# Variants of a minibinder against an ArsC family reductase

The target is an ArsC family reductase from Pseudomonadota.

Target sequence: MHILYGIKNCDAVKKARQWLNQNGIAYRFHDYRTDGLTLEQLSRLEAGLGWNAMLNRNSASWRQLDCEQQTGLTQEKALRLMLNTPTLIKRPLLDTGSKLILGFKADTYKAEL

Starting binder sequence: NNMTLAEKLRERGWLLRKKLYKITDKIKEKVAKDEKLSEIFEEEEEKLFDKFNKFENEFQKIVQEVEKIEKALQ

The predicted pose of the binder on its target:
């Protein structure tokens, strides 16, 4: 069973869901905000992808942070930021059970799924 | 008041990102009404920030090394 993480109204998430449906791939959608996210869940995703890759540094939430918040990043700090503000996490994130795929590109999904 | 060398370097890198945002936001504004140009710019912006994020990661490693040196001299 595939799990697609993201935020429901994000264009990239909608495109990923559309691609999965068109290709007959079953999945469950997990919305970071409405379904929540525990430290355990986030830590598992981070172990597979790395916090550096997961941070959405183009998001409005990221741009509003000050210098101290945006710099001197460690695993612990990055996890706290993402837990506190899930819009800082790149979306979508697809967990295939064996792989974690960050972001949506049709070519990537085609190659990996 | 007296910033360490590591703190000064960290702030300089942060300011570079802020400048890049200003540039890309201006371009985004100029192309906003042209759907084709907006799509092209979105793709190029993604590539640009991918490169910048990699640079930023390496820059922060340098900041960390400066921090270690400063602590060793205390």
């Amino acid at each position: 069973m595939h799990i697609l993480y993201g935020i429901k109204n994000c264009d990239a998430v909608k495109k990923a869901r559309q691609w999965l449906n068109q290709n007959g791939i079953a999945y469950r959608f997990h919305d970071y905000r409405t379904d929540g996210l525990t430290l355990e869940q986030l830590s598992r995703l981070e172990a597979g992808l790395g916090w550096n890759a997961m941070l959405n540094r183009n998001s409005a939430s990221w741009r509003q942070l000050d210098c101290e918040q945006q710099t001197g990043l460690t695993q612990e700090k990055a996890l706290r930021l993402m837990l506190n503000t899930p819009t800082l996490i790149k979306r979508p994130l697809l967990d295939t059970g064996s792989k974690l795929i960050l972001g949506f590109k049709a070519d990537t999904y085609k190659a990996e799924l | 008041n007296n910033m360490t060398l590591a703190e000064k370097l960290r702030e300089r890198g942060w300011l570079l990102r802020k400048k890049l945002y200003k540039i890309t936001d201006k371009i985004k504004e100029k192309v906003a009404k042209d759907e084709k140009l907006s799509e092209i710019f979105e793709e190029e912006e993604e590539k640009l920030f991918d490169k910048f994020n990699k640079f930023e990661n390496e820059f922060q490693k340098i900041v960390q090394e400066v921090e270690k040196i400063e602590k060793a001299l205390q």

All structures and outcomes here are computed predictions rather than measurements, and real binding may differ.

## Helix 1 and binder position 57

The first round, W14→L/K28→Q, gives a poorer predicted binder, so the starting design remains the parent, the best design so far. In binder helix 1, W14 lies against target D66, C67 and Q70 and hydrogen-bonds to Q70, while binder K28 sits near the like-charged target R63. The variant cannot be placed reliably. Leucine may cover too little surface, but neither mutation is isolated.

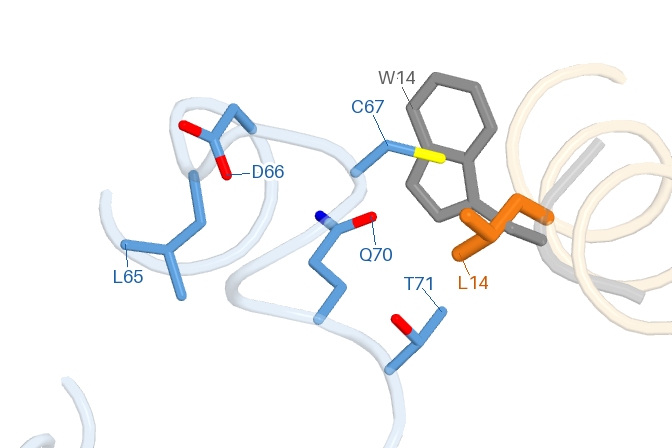
W14→L near target L65, D66, C67, Q70 and T71, with the old side chain gray, the new one orange and target residues blue. The close-ups each come from a single predicted structure, whose polar contacts are dashed; the description keeps to bonds found in a majority of the models.

With W14→F, predicted binding is essentially unchanged, and the parent stays. Phenylalanine loses the hydrogen bond to target Q70 but still covers D66, C67 and Q70, suggesting that the aromatic surface matters more than that bond.

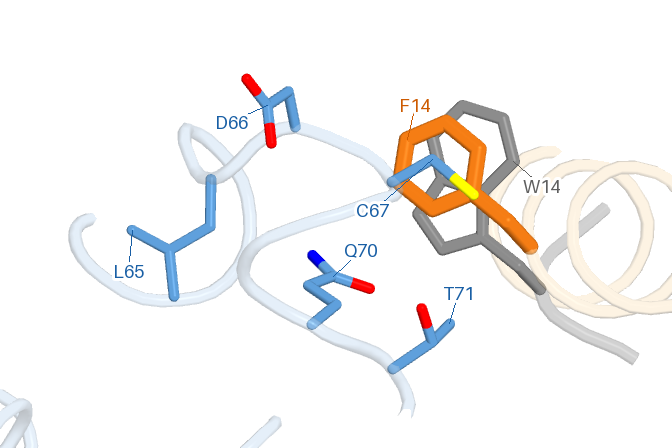
W14→F beside target L65, D66, C67, Q70 and T71.

N57→I, in binder helix 2, is about level by the score and is not kept. A hydrogen bond to target N52 gives way to packing against the same residue, apparently an even trade.

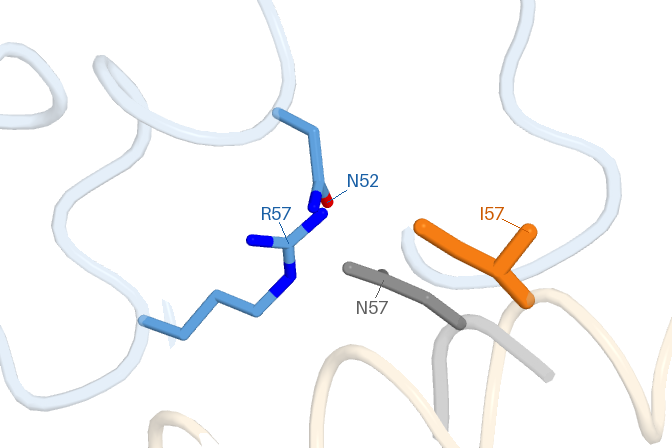
N57→I with target N52 and R57.

N57→Q leaves predicted binding much the same. Glutamine carries the same amide on a longer arm and preserves the hydrogen bond to target N52. The extra reach brings no evident benefit, and the parent keeps N57.

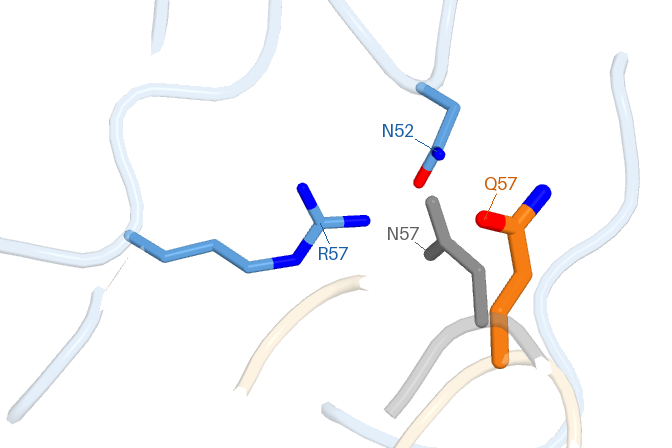
N57→Q with target N52 and R57.

E11→L yields a comparable predicted binder and is set aside. Either side chain at this helix 1 position only grazes target C67, which may be why replacing a charge with a hydrocarbon matters so little.

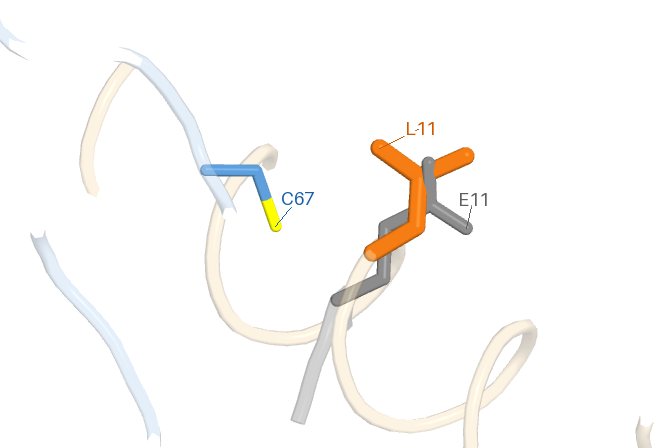
E11→L beside target C67.

K28→E is inferior by the score and is dropped. Replacing a positive charge near target R63 with a negative one looks favorable on paper, yet the variant has no dependable placement. The parent's contacts do not explain this.

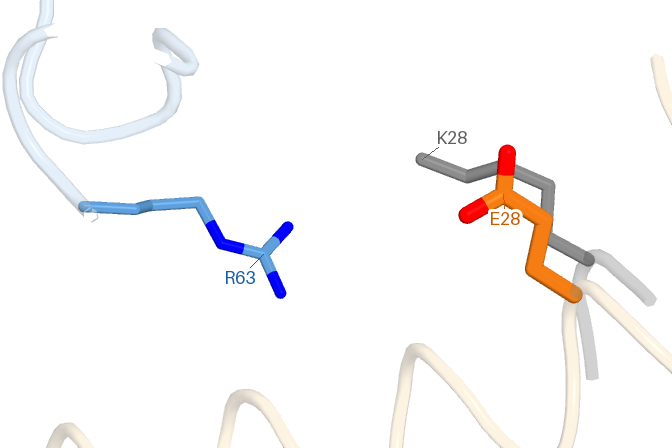
K28→E near target R63.

## Around the target loops at R57–N58 and T71–G72

F49→L improves predicted binding and becomes the parent. In binder helix 2, F49 only skimmed target N58, whereas leucine rests against it. Binder D50 and N53 gain hydrogen bonds to N58, and N53 also meets target R57. Meanwhile, binder R17 is relieved of its like-charge approach to R57, and binder Y21 loses its hydrogen bond to the R57 backbone. The smaller side chain plausibly lets helix 2 settle against this loop.

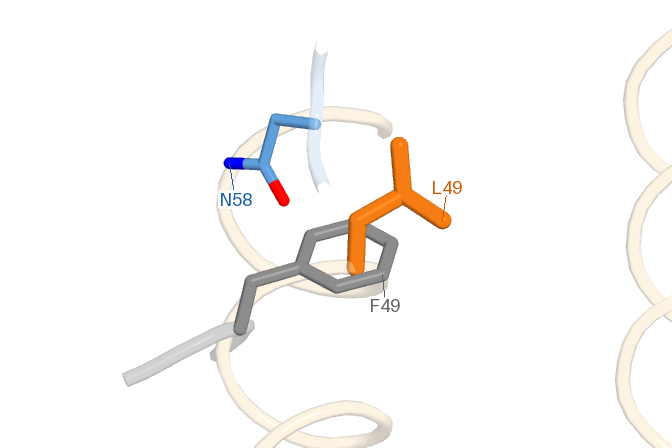
F49→L beside target N58.

R10→H sharply reduces predicted binding and is discarded. In helix 1, binder R10 reaches target loop residues T71 and G72; with histidine, the binder's placement becomes uncertain. A shorter, mostly neutral ring probably cannot stand in for arginine's long, charged side chain.

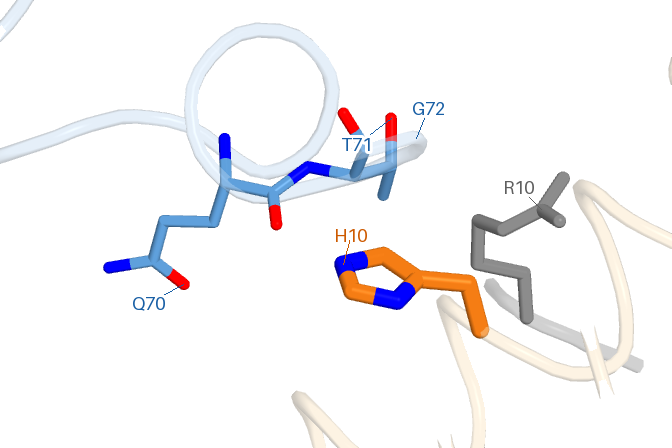
R10→H with target Q70, T71 and G72.

E56→H makes a much poorer predicted binder, so E56 stays. This helix 2 glutamate has only marginal contact with target R57, yet the variant lacks a credible pose. Opposite charges attract without close packing, so the acid may contribute more than its contact suggests.

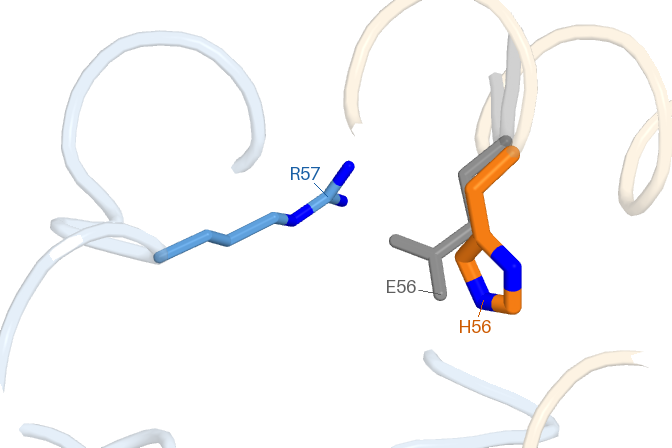
E56→H near target R57, with the variant laid onto the parent's pose.

The next round, R17→L/E56→W, is far inferior by the score and is not retained. Binder R17 had brushed target R57, W62 and Q70, and binder E56 had brushed R57; no reliable complex is predicted afterward. Both mutations replace a charge with a hydrophobic group, and either or both could be responsible.

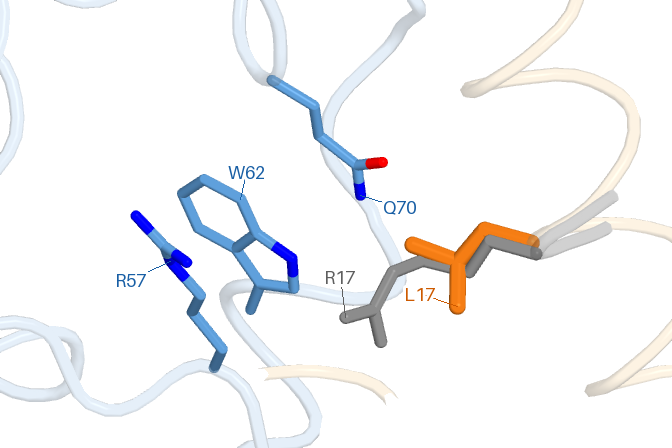
R17→L near target R57, W62 and Q70, with the variant laid onto the parent's pose.

Under Y21→F/L49→F, predicted binding is greatly reduced, and the parent stands. Binder Y21 had lain against target R63, and binder L49 against target N58, but the variant's arrangement is uncertain. Restoring F49 reverses an earlier gain, so the loss cannot be assigned to the missing tyrosine hydroxyl alone.

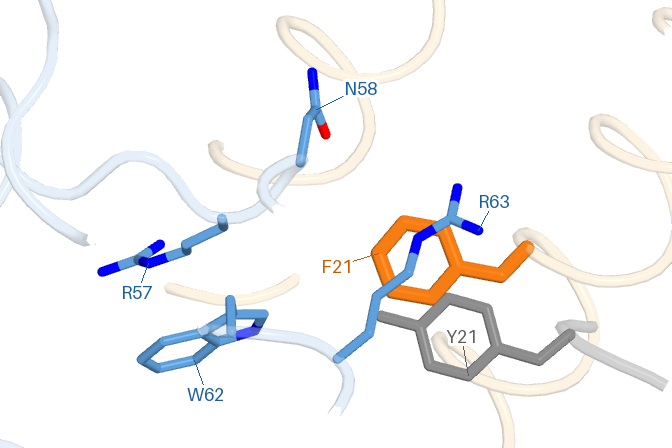
Y21→F among target R57, N58, W62 and R63.

D50→L produces a far poorer predicted binder and is rejected. Leucine cannot form the hydrogen bond that binder D50 makes with target N58, and no convincing pose remains. This position appears to need a polar partner for the target's loop.

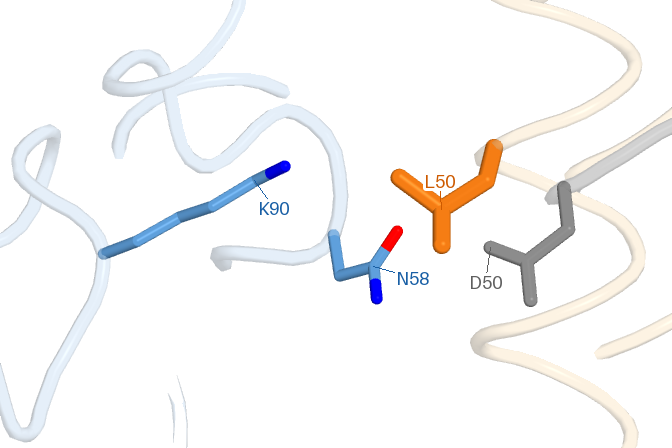
D50→L with target N58 and K90.

## The target patch at D66, C67 and Q70

W14→F, now made on the L49 parent, is superior by the score and is carried forward. As before, the ring keeps its contacts with target D66, C67 and Q70 and gives up the Q70 hydrogen bond. These contacts do not explain why a formerly neutral mutation now helps. Perhaps the smaller ring better suits the way the binder sits with L49; a mutation's effect can depend on its background.

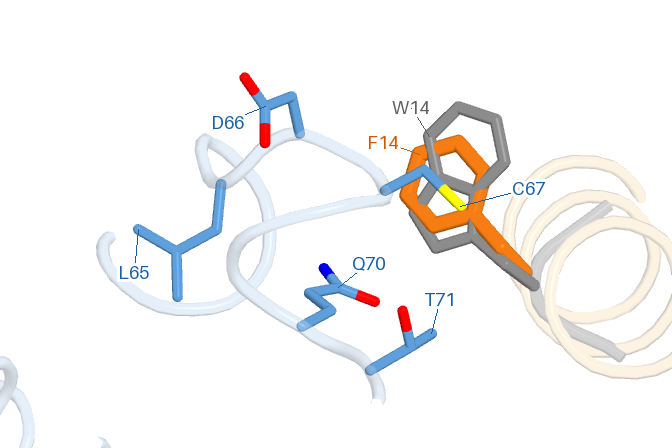
W14→F beside target L65, D66, C67, Q70 and T71.

## Along binder helix 2

E56→K greatly reduces predicted binding and is not adopted. In the current parent, binder E56 forms a salt bridge with target R57, while the lysine variant cannot be positioned with confidence. Lysine would turn attraction into repulsion. Together with the histidine result, this suggests a preference for negative charge here.

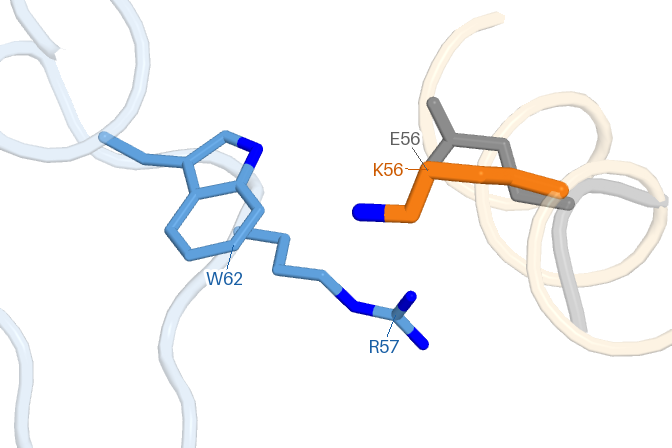
E56→K near target R57 and W62, with the variant laid onto the parent's pose.

N57→T/Q60→E gives a better predicted binder, and both mutations enter the parent. Binder N57, which by now hydrogen-bonds to target R57, becomes a threonine in light contact with target N52. Binder Q60 had no consistent partner, while E60 just reaches target G72. These faint contacts do not account for the gain, and neither mutation can be credited separately.

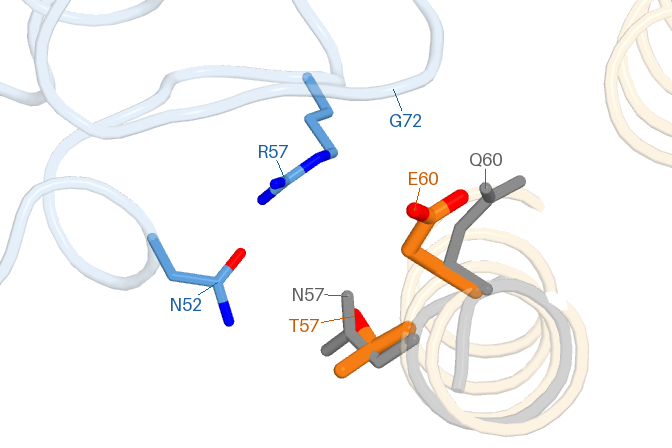
N57→T/Q60→E with target N52, R57 and G72.

Predicted binding is improved by E46→T, which is kept. Both side chains sit at the very edge of contact with target N58. Threonine is shorter and uncharged, but the contacts offer no clear reason for its advantage.

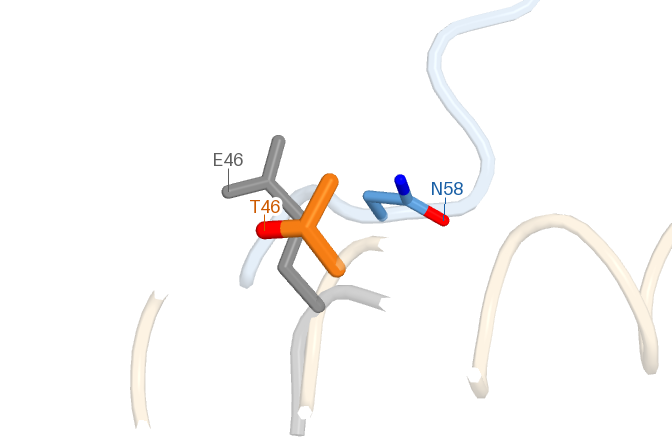
E46→T beside target N58.

K36→E is about equal by the score, so the parent retains K36. Neither residue makes lasting contact with the target, consistent with a charge reversal outside the interface having little effect.

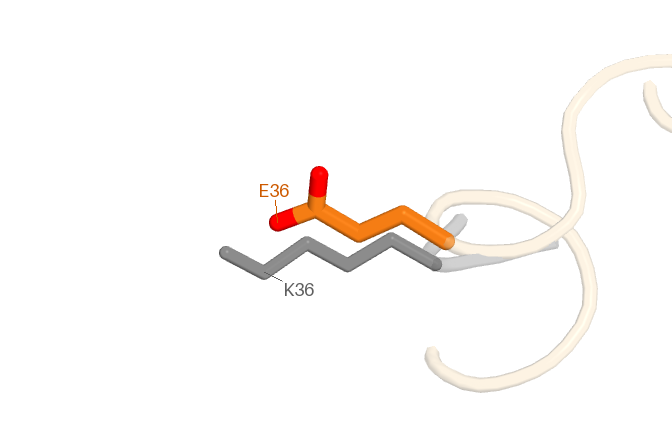
K36→E, with no target residue close enough to be drawn.

## Helix 1 opposite target W62

R17→E is far inferior by the score and is left behind. Binder R17 now lies against target W62, a pairing that can be favorable because aromatic rings attract positive charge. Glutamate holds no stable target contact, the binder shifts, and binder D50 and N53 lose their hydrogen bonds to target N58. The arginine may therefore help hold both helices in position.

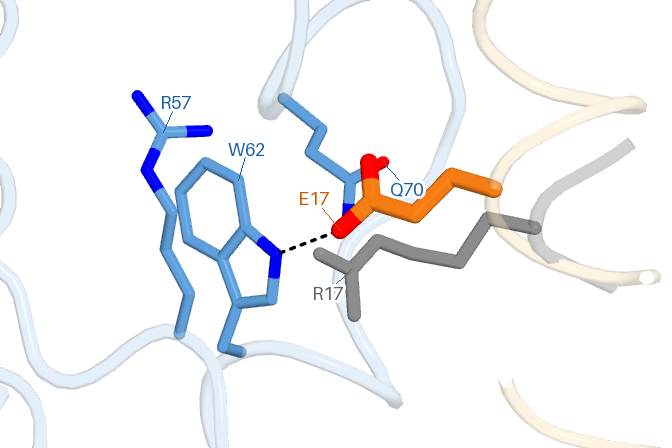
R17→E with target R57, W62 and Q70.

## The whole interface

The best design overall carries W14→F/E46→T/F49→L/N57→T/Q60→E. It is a far better predicted binder than the start, and its interface is modelled with confidence.

Final binder sequence: NNMTLAEKLRERGFLLRKKLYKITDKIKEKVAKDEKLSEIFEEEETKLLDKFNKFETEFEKIVQEVEKIEKALQ

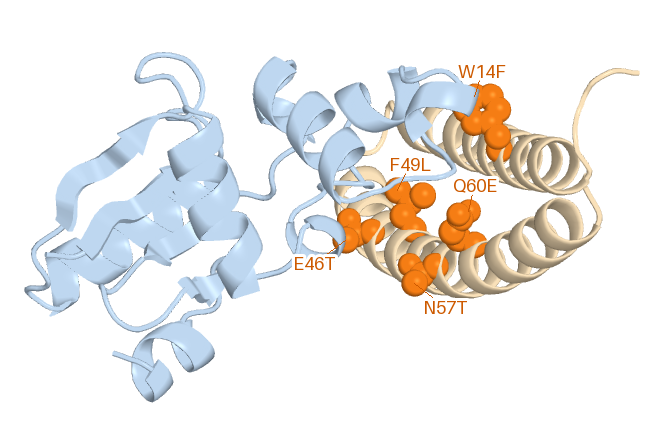
The final complex, with the target pale blue, the binder pale orange and side chains that differ from the start as orange spheres.

On binder helix 1, the predictions favor an aromatic ring at position 14 against target D66, C67 and Q70, preferably phenylalanine once L49 is present. They favor arginine at position 10, reaching target T71 and G72, and at position 17, against target W62. Target R63 is held by packing from binder Y21, a salt bridge from binder D25 and a hydrogen bond to its backbone from binder K18, though none of these was tested alone.

On helix 2, the favored arrangement surrounds target N58 with binder L49 for packing and binder D50 and N53 for hydrogen bonds. Glutamate is preferred at binder position 56, although its salt bridge is not among the final design's main contacts. Binder T46 and the T57/E60 pair help for unclear reasons, while positions 11, 36 and 57 tolerate the mutations tried.

The predictions argue against a bulky ring at binder position 49, a hydrophobic replacement for D50, histidine at 10 or 56, and charge reversal at 17, 28 or 56.